# Side-chain replacements in a minibinder for ribulose-phosphate 3-epimerase

The target is ribulose-phosphate 3-epimerase from Tissierellia.

Target sequence: MVRIAPSILSADFLNLEKDIKMMESAGIDLFHMDIMDGMFVPNISYGPMILDHIKKISNVGMDAHLMIMEPNRYFDIYQKIGVEYLTIHSEASTHLERDLSQIRNLGMKSGVALNPATSEEAIKYVLEVADMVLVMSVNPGFGGQKFIASQLKKIEKIKSMIVNDGLDTKIEVDGGIGVNNLKDVVDAGADIVVSGSSLLKGDFNKNYQAFKDVLNGK

Starting binder: SRLRELVDEVEENGSFEAFDELIEILRRRSGAEADVMMYYALMQAYQYFRRSGDIELGEASLAAAEEYADRGTENSEFFAEFAEIFRRAIERAR

This is the structural model for those sequences.
Amino acid sequence: MVRIAPSILSADFLNLEKDIKMMESAGIDLFHMDIMDGMFVPNISYGPMILDHIKKISNVGMDAHLMIMEPNRYFDIYQKIGVEYLTIHSEASTHLERDLSQIRNLGMKSGVALNPATSEEAIKYVLEVADMVLVMSVNPGFGGQKFIASQLKKIEKIKSMIVNDGLDTKIEVDGGIGVNNLKDVVDAGADIVVSGSSLLKGDFNKNYQAFKDVLNGK
Amino acid sequence: SRLRELVDEVEENGSFEAFDELIEILRRRSGAEADVMMYYALMQAYQYFRRSGDIELGEASLAAAEEYADRGTENSEFFAEFAEIFRRAIERAR
């Protein structure tokens, strides 16, 4: 079953507990947490304090997407919080196999993210230690961007690599996903779909139902 | 709400008066959710500082982060990390 992971970047931080409880009550089982440091991407978002707070008020798992330089410096903080996935960018990791293995050794599921221009060949030899591959379908650092259609082919190629290697690795896709392209993304091989403003802006329950209808053939 | 108006004013326009009022309101609150609101407010001020180079707002935001880092709460170490990010960004802007 495909998981829908709301991007908490689009949540109301002045009423965060209300938003978190609302989404949990609607059956959300994974939050996508966009952590940006202003170095790897030109923007800064939020840090581990927000994740720690959410962990204390909700049983929903967290998918921590680290858009930061030198991500290995922060593995212990996210382990202490207890995130479900800790995802680092291949472009930010000098020793990618070591970093992914370390995330798993710390008891978290490892994730590796690819920017739109980055080839799936960059992760070919580390798939065995990746519990998830995150395909960015927009350039990271800003919300509200349009889906980059060429990423559908990359998703398909990664799915083929996972199947051919006999792995259980999940594919997550983040960027510009709404009801109009959700089916294409799932058909390409996505197991987890991230959505921000398309899901959280306005009436969350109505928007989430629209996503579920697409997943169920309408 | 008044908090939303102040946060938006800080993020959009870098109003020092809005920032001062916002921080004063949040200082009077306690608990984990109040700390989340403070953290978010400081992030919005940081966003404006990054776009504008407003050193005065950046330094005021750093001072608030350092205050919260020194409170000895469960969140103090998170505010200390945030203060370090602010400090480095201000040094680069000079």

All structures and outcomes here are computed predictions, untested by experiment.

1. What is expected of binding when binder tyrosine 40, which rests on target Phe13 and Leu14, changes to leucine? It is likely impaired relative to the incumbent, the starting design. Leu40 keeps target Phe13 and reaches Ile50 but leaves Leu14, while binder Tyr39 loses its hydrogen bond to the target backbone. The ring probably covers this nonpolar patch better.

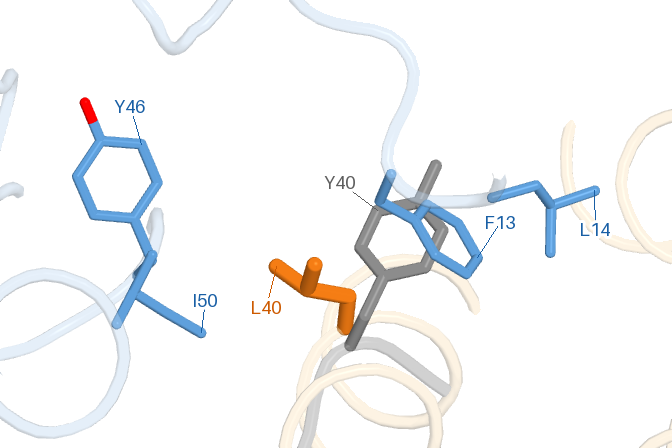
Tyrosine 40 (gray) to leucine (orange), with target Phe13, Leu14 and Ile50 (blue). Dashes in these pictures mark polar contacts in a single prediction; the text goes by what most predictions agree on, which may be fewer bonds.

2. Binder Val36 lies against target Ile50 and His53, while binder Glu77 has no lasting partner. Does changing valine 36 to leucine and glutamate 77 to glutamine outperform the incumbent? No, the candidate is predicted to underperform badly. Leu36 keeps the same partners, Gln77 grazes target Lys80, and binder Met37 loses target Leu14. Leucine may crowd the interface, though its effect is not isolated.

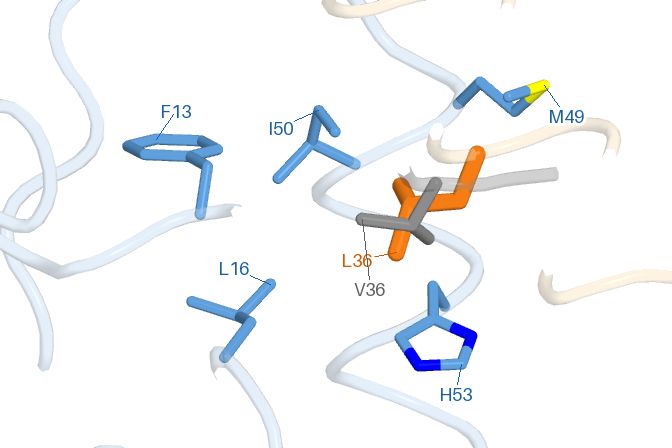
Valine 36 to leucine, with target Ile50 and His53.

3. Should you prioritize leucine 3 to isoleucine with isoleucine 85 to leucine, where the originals only brush target Leu14 and Ile44, respectively? There is no particular reason to, as predicted binding hardly moves. Both new residues settle more firmly on those partners, but such similar nonpolar side chains seem interchangeable here.

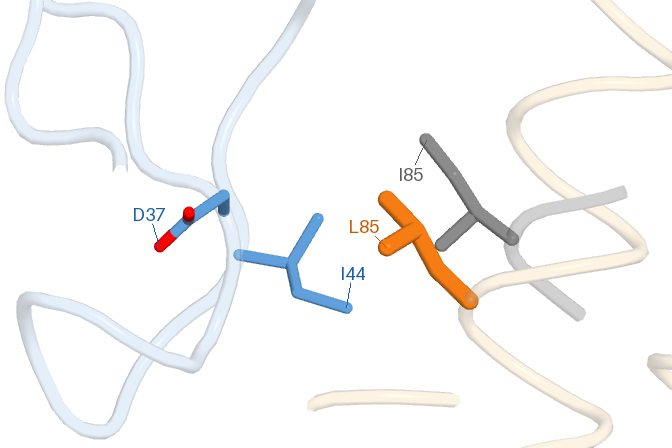
Isoleucine 85 to leucine, with target Asp37 and Ile44.

4. Binder Ala32 grazes target His53, and binder Glu74 forms a salt bridge with target Lys56. How do alanine 32 to tyrosine and glutamate 74 to glutamine change affinity? They are predicted to lower it sharply. The binder cannot be placed reliably, so no contacts explain the result. Added bulk and lost charge are both possible causes.

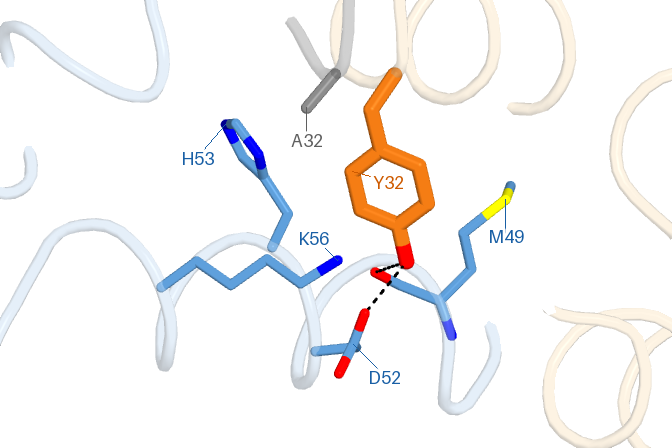
Alanine 32 to tyrosine, with target His53 and Lys56.

5. Binder Met43 sits on target Ile44 and Ser45, and binder Glu81 skims target Tyr74. What is expected from methionine 43 to leucine with glutamate 81 to lysine? Binding is likely comparable to the incumbent's. Leu43 keeps both partners, apparently an adequate nonpolar substitute, while Lys81 makes no persistent contact.

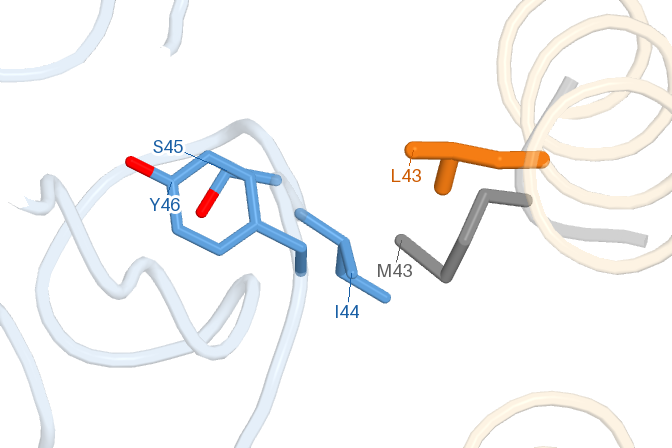
Methionine 43 to leucine, with target Ile44 and Ser45.

6. Binder Glu33 lies near the like-charged target Glu17, while binder Glu74 pairs with target Lys56. Does glutamate 33 to tyrosine with glutamate 74 to glutamine beat the incumbent? No, modelled binding is weaker. Tyr33 hydrogen-bonds to the target backbone at Phe13 and Leu16, but Gln74 scarcely reaches target Lys56. Losing the salt bridge may outweigh the new bonds.

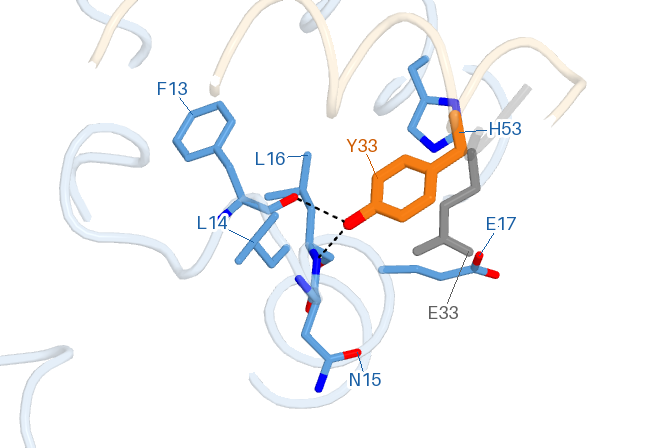
Glutamate 33 to tyrosine, with target Phe13, Leu16 and Glu17.

7. Does methionine 43 to aspartate, at the binder position covering target Ile44 and Ser45, deserve priority? Not particularly, since computed binding is about the same. The short, charged Asp43 only brushes target Ile44, while binder Tyr39 gains target Phe13 and shifts its backbone hydrogen bond from target Gly47 to Tyr46. Methionine's packing appears dispensable, or is compensated.

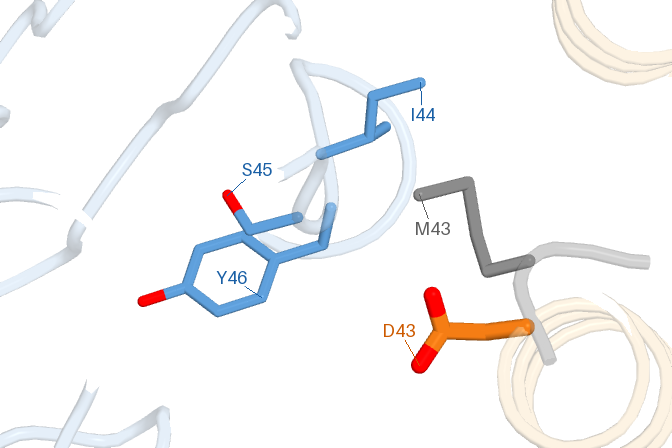
Methionine 43 to aspartate, with target Ile44, Ser45 and Tyr46.

8. Binder Arg4 forms a salt bridge with target Asp12 and leans on Leu14, while binder Glu81 grazes target Tyr74. What do arginine 4 to proline and glutamate 81 to phenylalanine do to affinity? They are expected to lower it. Pro4 retains only target Leu14, and Phe81 meets target Pro48 and Tyr74. Proline gives up the charge pair and may strain the first helix, but either replacement could be responsible.

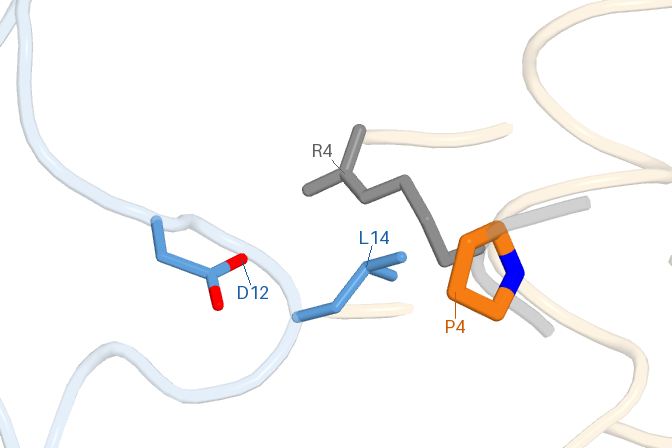
Arginine 4 to proline, with target Asp12 and Leu14.

9. How should binding respond to alanine 32 to isoleucine with glutamate 74 to leucine, where the alanine brushes target His53 and the glutamate pairs with target Lys56? It is predicted to be impaired. Ile32 presses against target His53, but Leu74 finds no partner, and binder Tyr39 loses target Gly47 and Ile50. The added packing seemingly cannot repay the lost polar contacts.

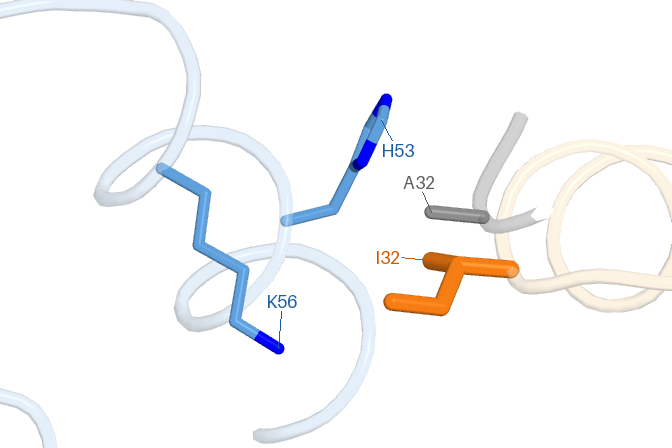
Alanine 32 to isoleucine, with target His53 and Lys56.

10. Binder Phe78 lies across target Pro48, Met49 and Asp52. Does phenylalanine 78 to tryptophan outperform the incumbent? No, the two are predicted to perform alike. The larger ring keeps target Pro48 and Met49 and exchanges Asp52 for Ile77, apparently an even trade.

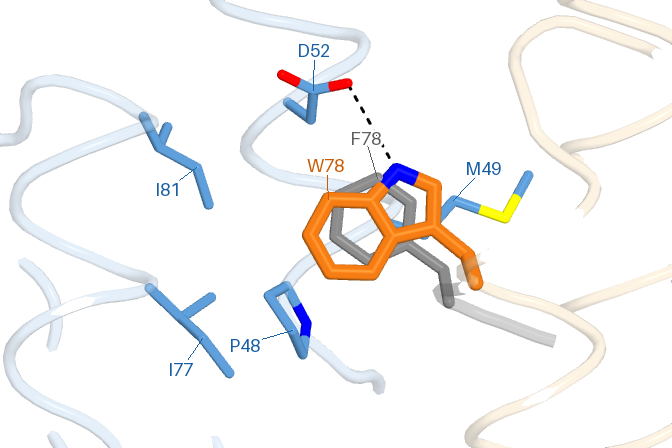
Phenylalanine 78 to tryptophan, with target Pro48, Met49, Asp52 and Ile77.

11. Binder Leu3 lightly touches target Leu14, and binder Glu74 bridges to target Lys56. Should you prioritize leucine 3 to tyrosine with glutamate 74 to tryptophan? No, predicted binding falls steeply. No dependable bound arrangement emerges to explain why. Every candidate lacking Glu74 has fared worse, which suggests its charge matters, although each also carries a second replacement.

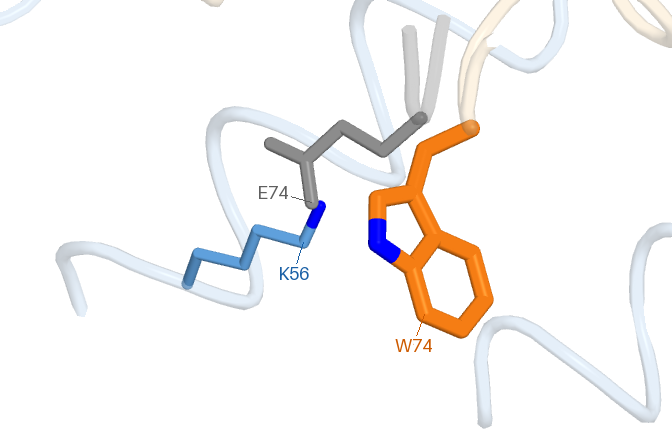
Glutamate 74 to tryptophan, with target Lys56.

12. How does affinity change with asparagine 75 to serine and arginine 92 to histidine, where the originals rest on target Met49 and Met39, respectively? It is expected to drop. Ser75 keeps its partner, but His92 has none, and binder Phe78 loses target Asp52. Histidine may lack arginine's reach, though serine could share the blame.

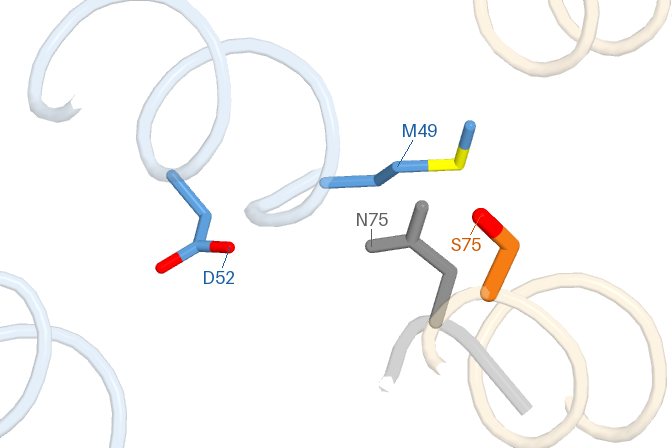
Asparagine 75 to serine, with target Met49 and Asp52.

13. Binder Arg50 skims target Gly38 and Pro42. What is the expected result of arginine 50 to phenylalanine? Binding is likely comparable to the incumbent's. Phe50 settles on target Pro42, a natural partner for an aromatic ring, but this loop contact seems to add little.

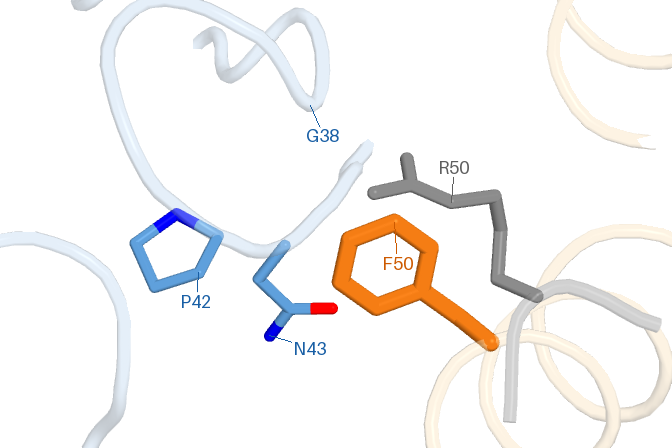
Arginine 50 to phenylalanine, with target Gly38 and Pro42.

14. Binder Tyr39 contacts target Tyr46, Met49 and Ile50 and hydrogen-bonds to the Gly47 backbone, while binder Phe78 covers target Pro48, Met49 and Asp52. Does tyrosine 39 to glutamine with phenylalanine 78 to tyrosine outperform the incumbent? Yes, by a wide predicted margin, and this candidate becomes the incumbent. Tyr78 keeps the ring's partners and adds a hydrogen bond to target Asp52, while Gln39 rests on target Met49. Binder Gln47 and Arg92 gain hydrogen bonds to target Asn43 and the Gly38 backbone, respectively. A hydroxyl suits the carboxylate, and the slimmer glutamine may let the helices seat better, but neither replacement can be credited alone.

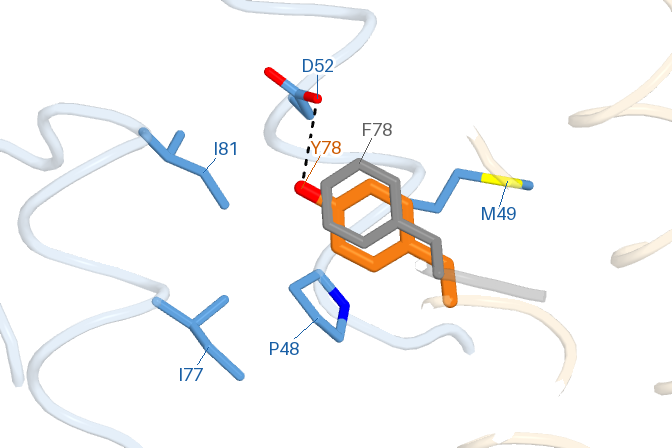
Phenylalanine 78 to tyrosine, with target Pro48, Met49 and Asp52.

15. In the new incumbent, Glu81 grazes target Pro48, Tyr74 and Ile77. Is glutamate 81 to phenylalanine worth prioritizing? No, computed binding falls. Phe81 lies against target Tyr74, but binder Gln47 loses its bond to target Asn43. The bulky ring may disturb the fit, and may also contribute to the decline in candidate 8.

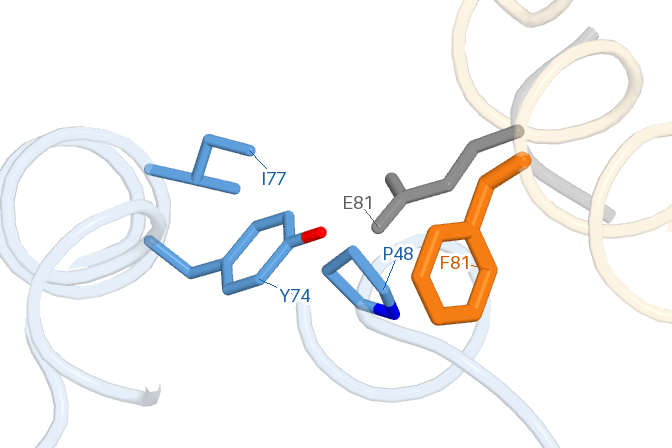
Glutamate 81 to phenylalanine, with target Pro48, Tyr74 and Ile77.

16. How does tyrosine 40 to valine, at the binder position spanning target Phe13 and Leu14, change affinity? It is predicted to lower it. Val40 holds only target Phe13, although binder Glu81 gains a hydrogen bond to target Tyr74. Like leucine, valine appears too small to span both partners.

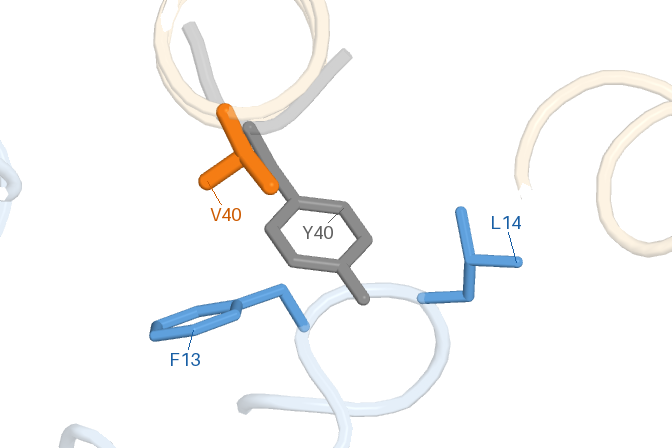
Tyrosine 40 to valine, with target Phe13 and Leu14.

17. What is expected from alanine 32 to glutamate, where the alanine just reaches target His53? Binding is likely comparable, and the incumbent stays. Glu32 lies against target His53 and forms a salt bridge with Lys56. That lysine already pairs with binder Glu74, so another acid may be redundant.

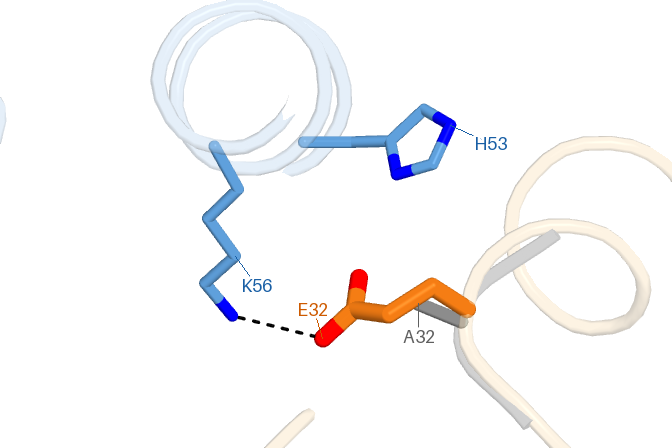
Alanine 32 to glutamate, with target His53 and Lys56.

18. Binder Met37 leans on target Leu14. Does methionine 37 to histidine outperform the incumbent? Yes, predicted binding improves, and the replacement is kept. His37 still contacts target Leu14 and also hydrogen-bonds to its backbone. The polar ring probably helps by satisfying a backbone group in this loop without giving up packing.

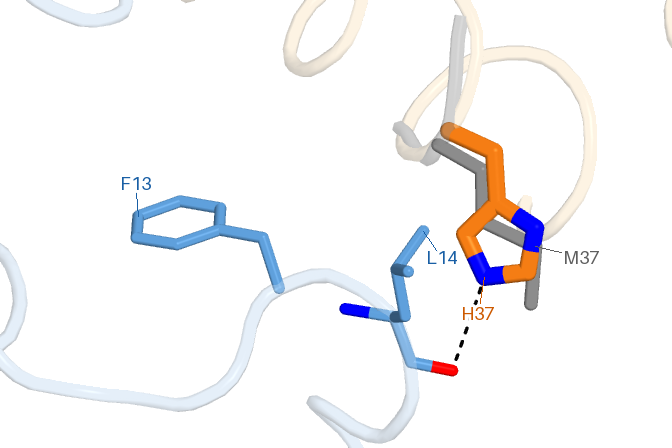
Methionine 37 to histidine, with target Phe13 and Leu14.

The best design overall is candidate 18, which carries tyrosine 39 to glutamine, phenylalanine 78 to tyrosine and methionine 37 to histidine. It is predicted to bind far better than the start, with a confidently modelled interface.

Final binder: SRLRELVDEVEENGSFEAFDELIEILRRRSGAEADVHMQYALMQAYQYFRRSGDIELGEASLAAAEEYADRGTENSEYFAEFAEIFRRAIERAR

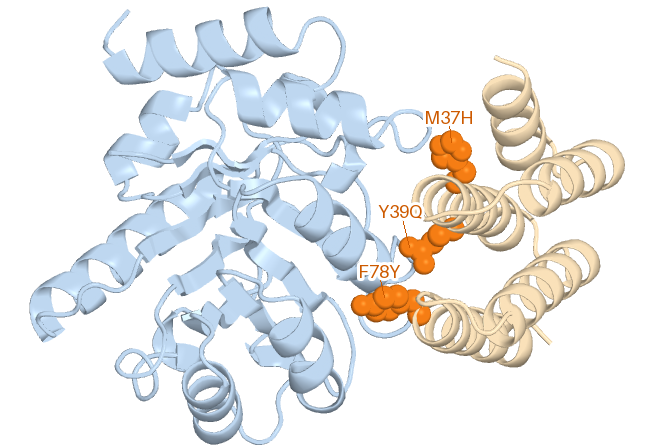
The final complex, with the target pale blue, the binder pale orange and the replaced side chains as orange spheres.

The predictions favor a binder that covers the target's nonpolar Phe13, Leu14, Ile44 and Met49 while placing hydrogen bonds alongside. On the binder's third helix, that means a large ring at 40, histidine at 37 and probably a compact valine at 36. Glutamine at 39 is favored together with tyrosine at 78, whose hydroxyl meets target Asp52. Paired replacements also suggest keeping an acid at binder position 74 for target Lys56, and arginines at 4 and 92 for target Asp12 and Gly38.

Binder position 43 is tolerant, and extra nonpolar contact at 50 or 85 brings no clear predicted gain. The predictions discourage smaller aliphatic residues at 40, phenylalanine at 81, and trading salt bridges for packing.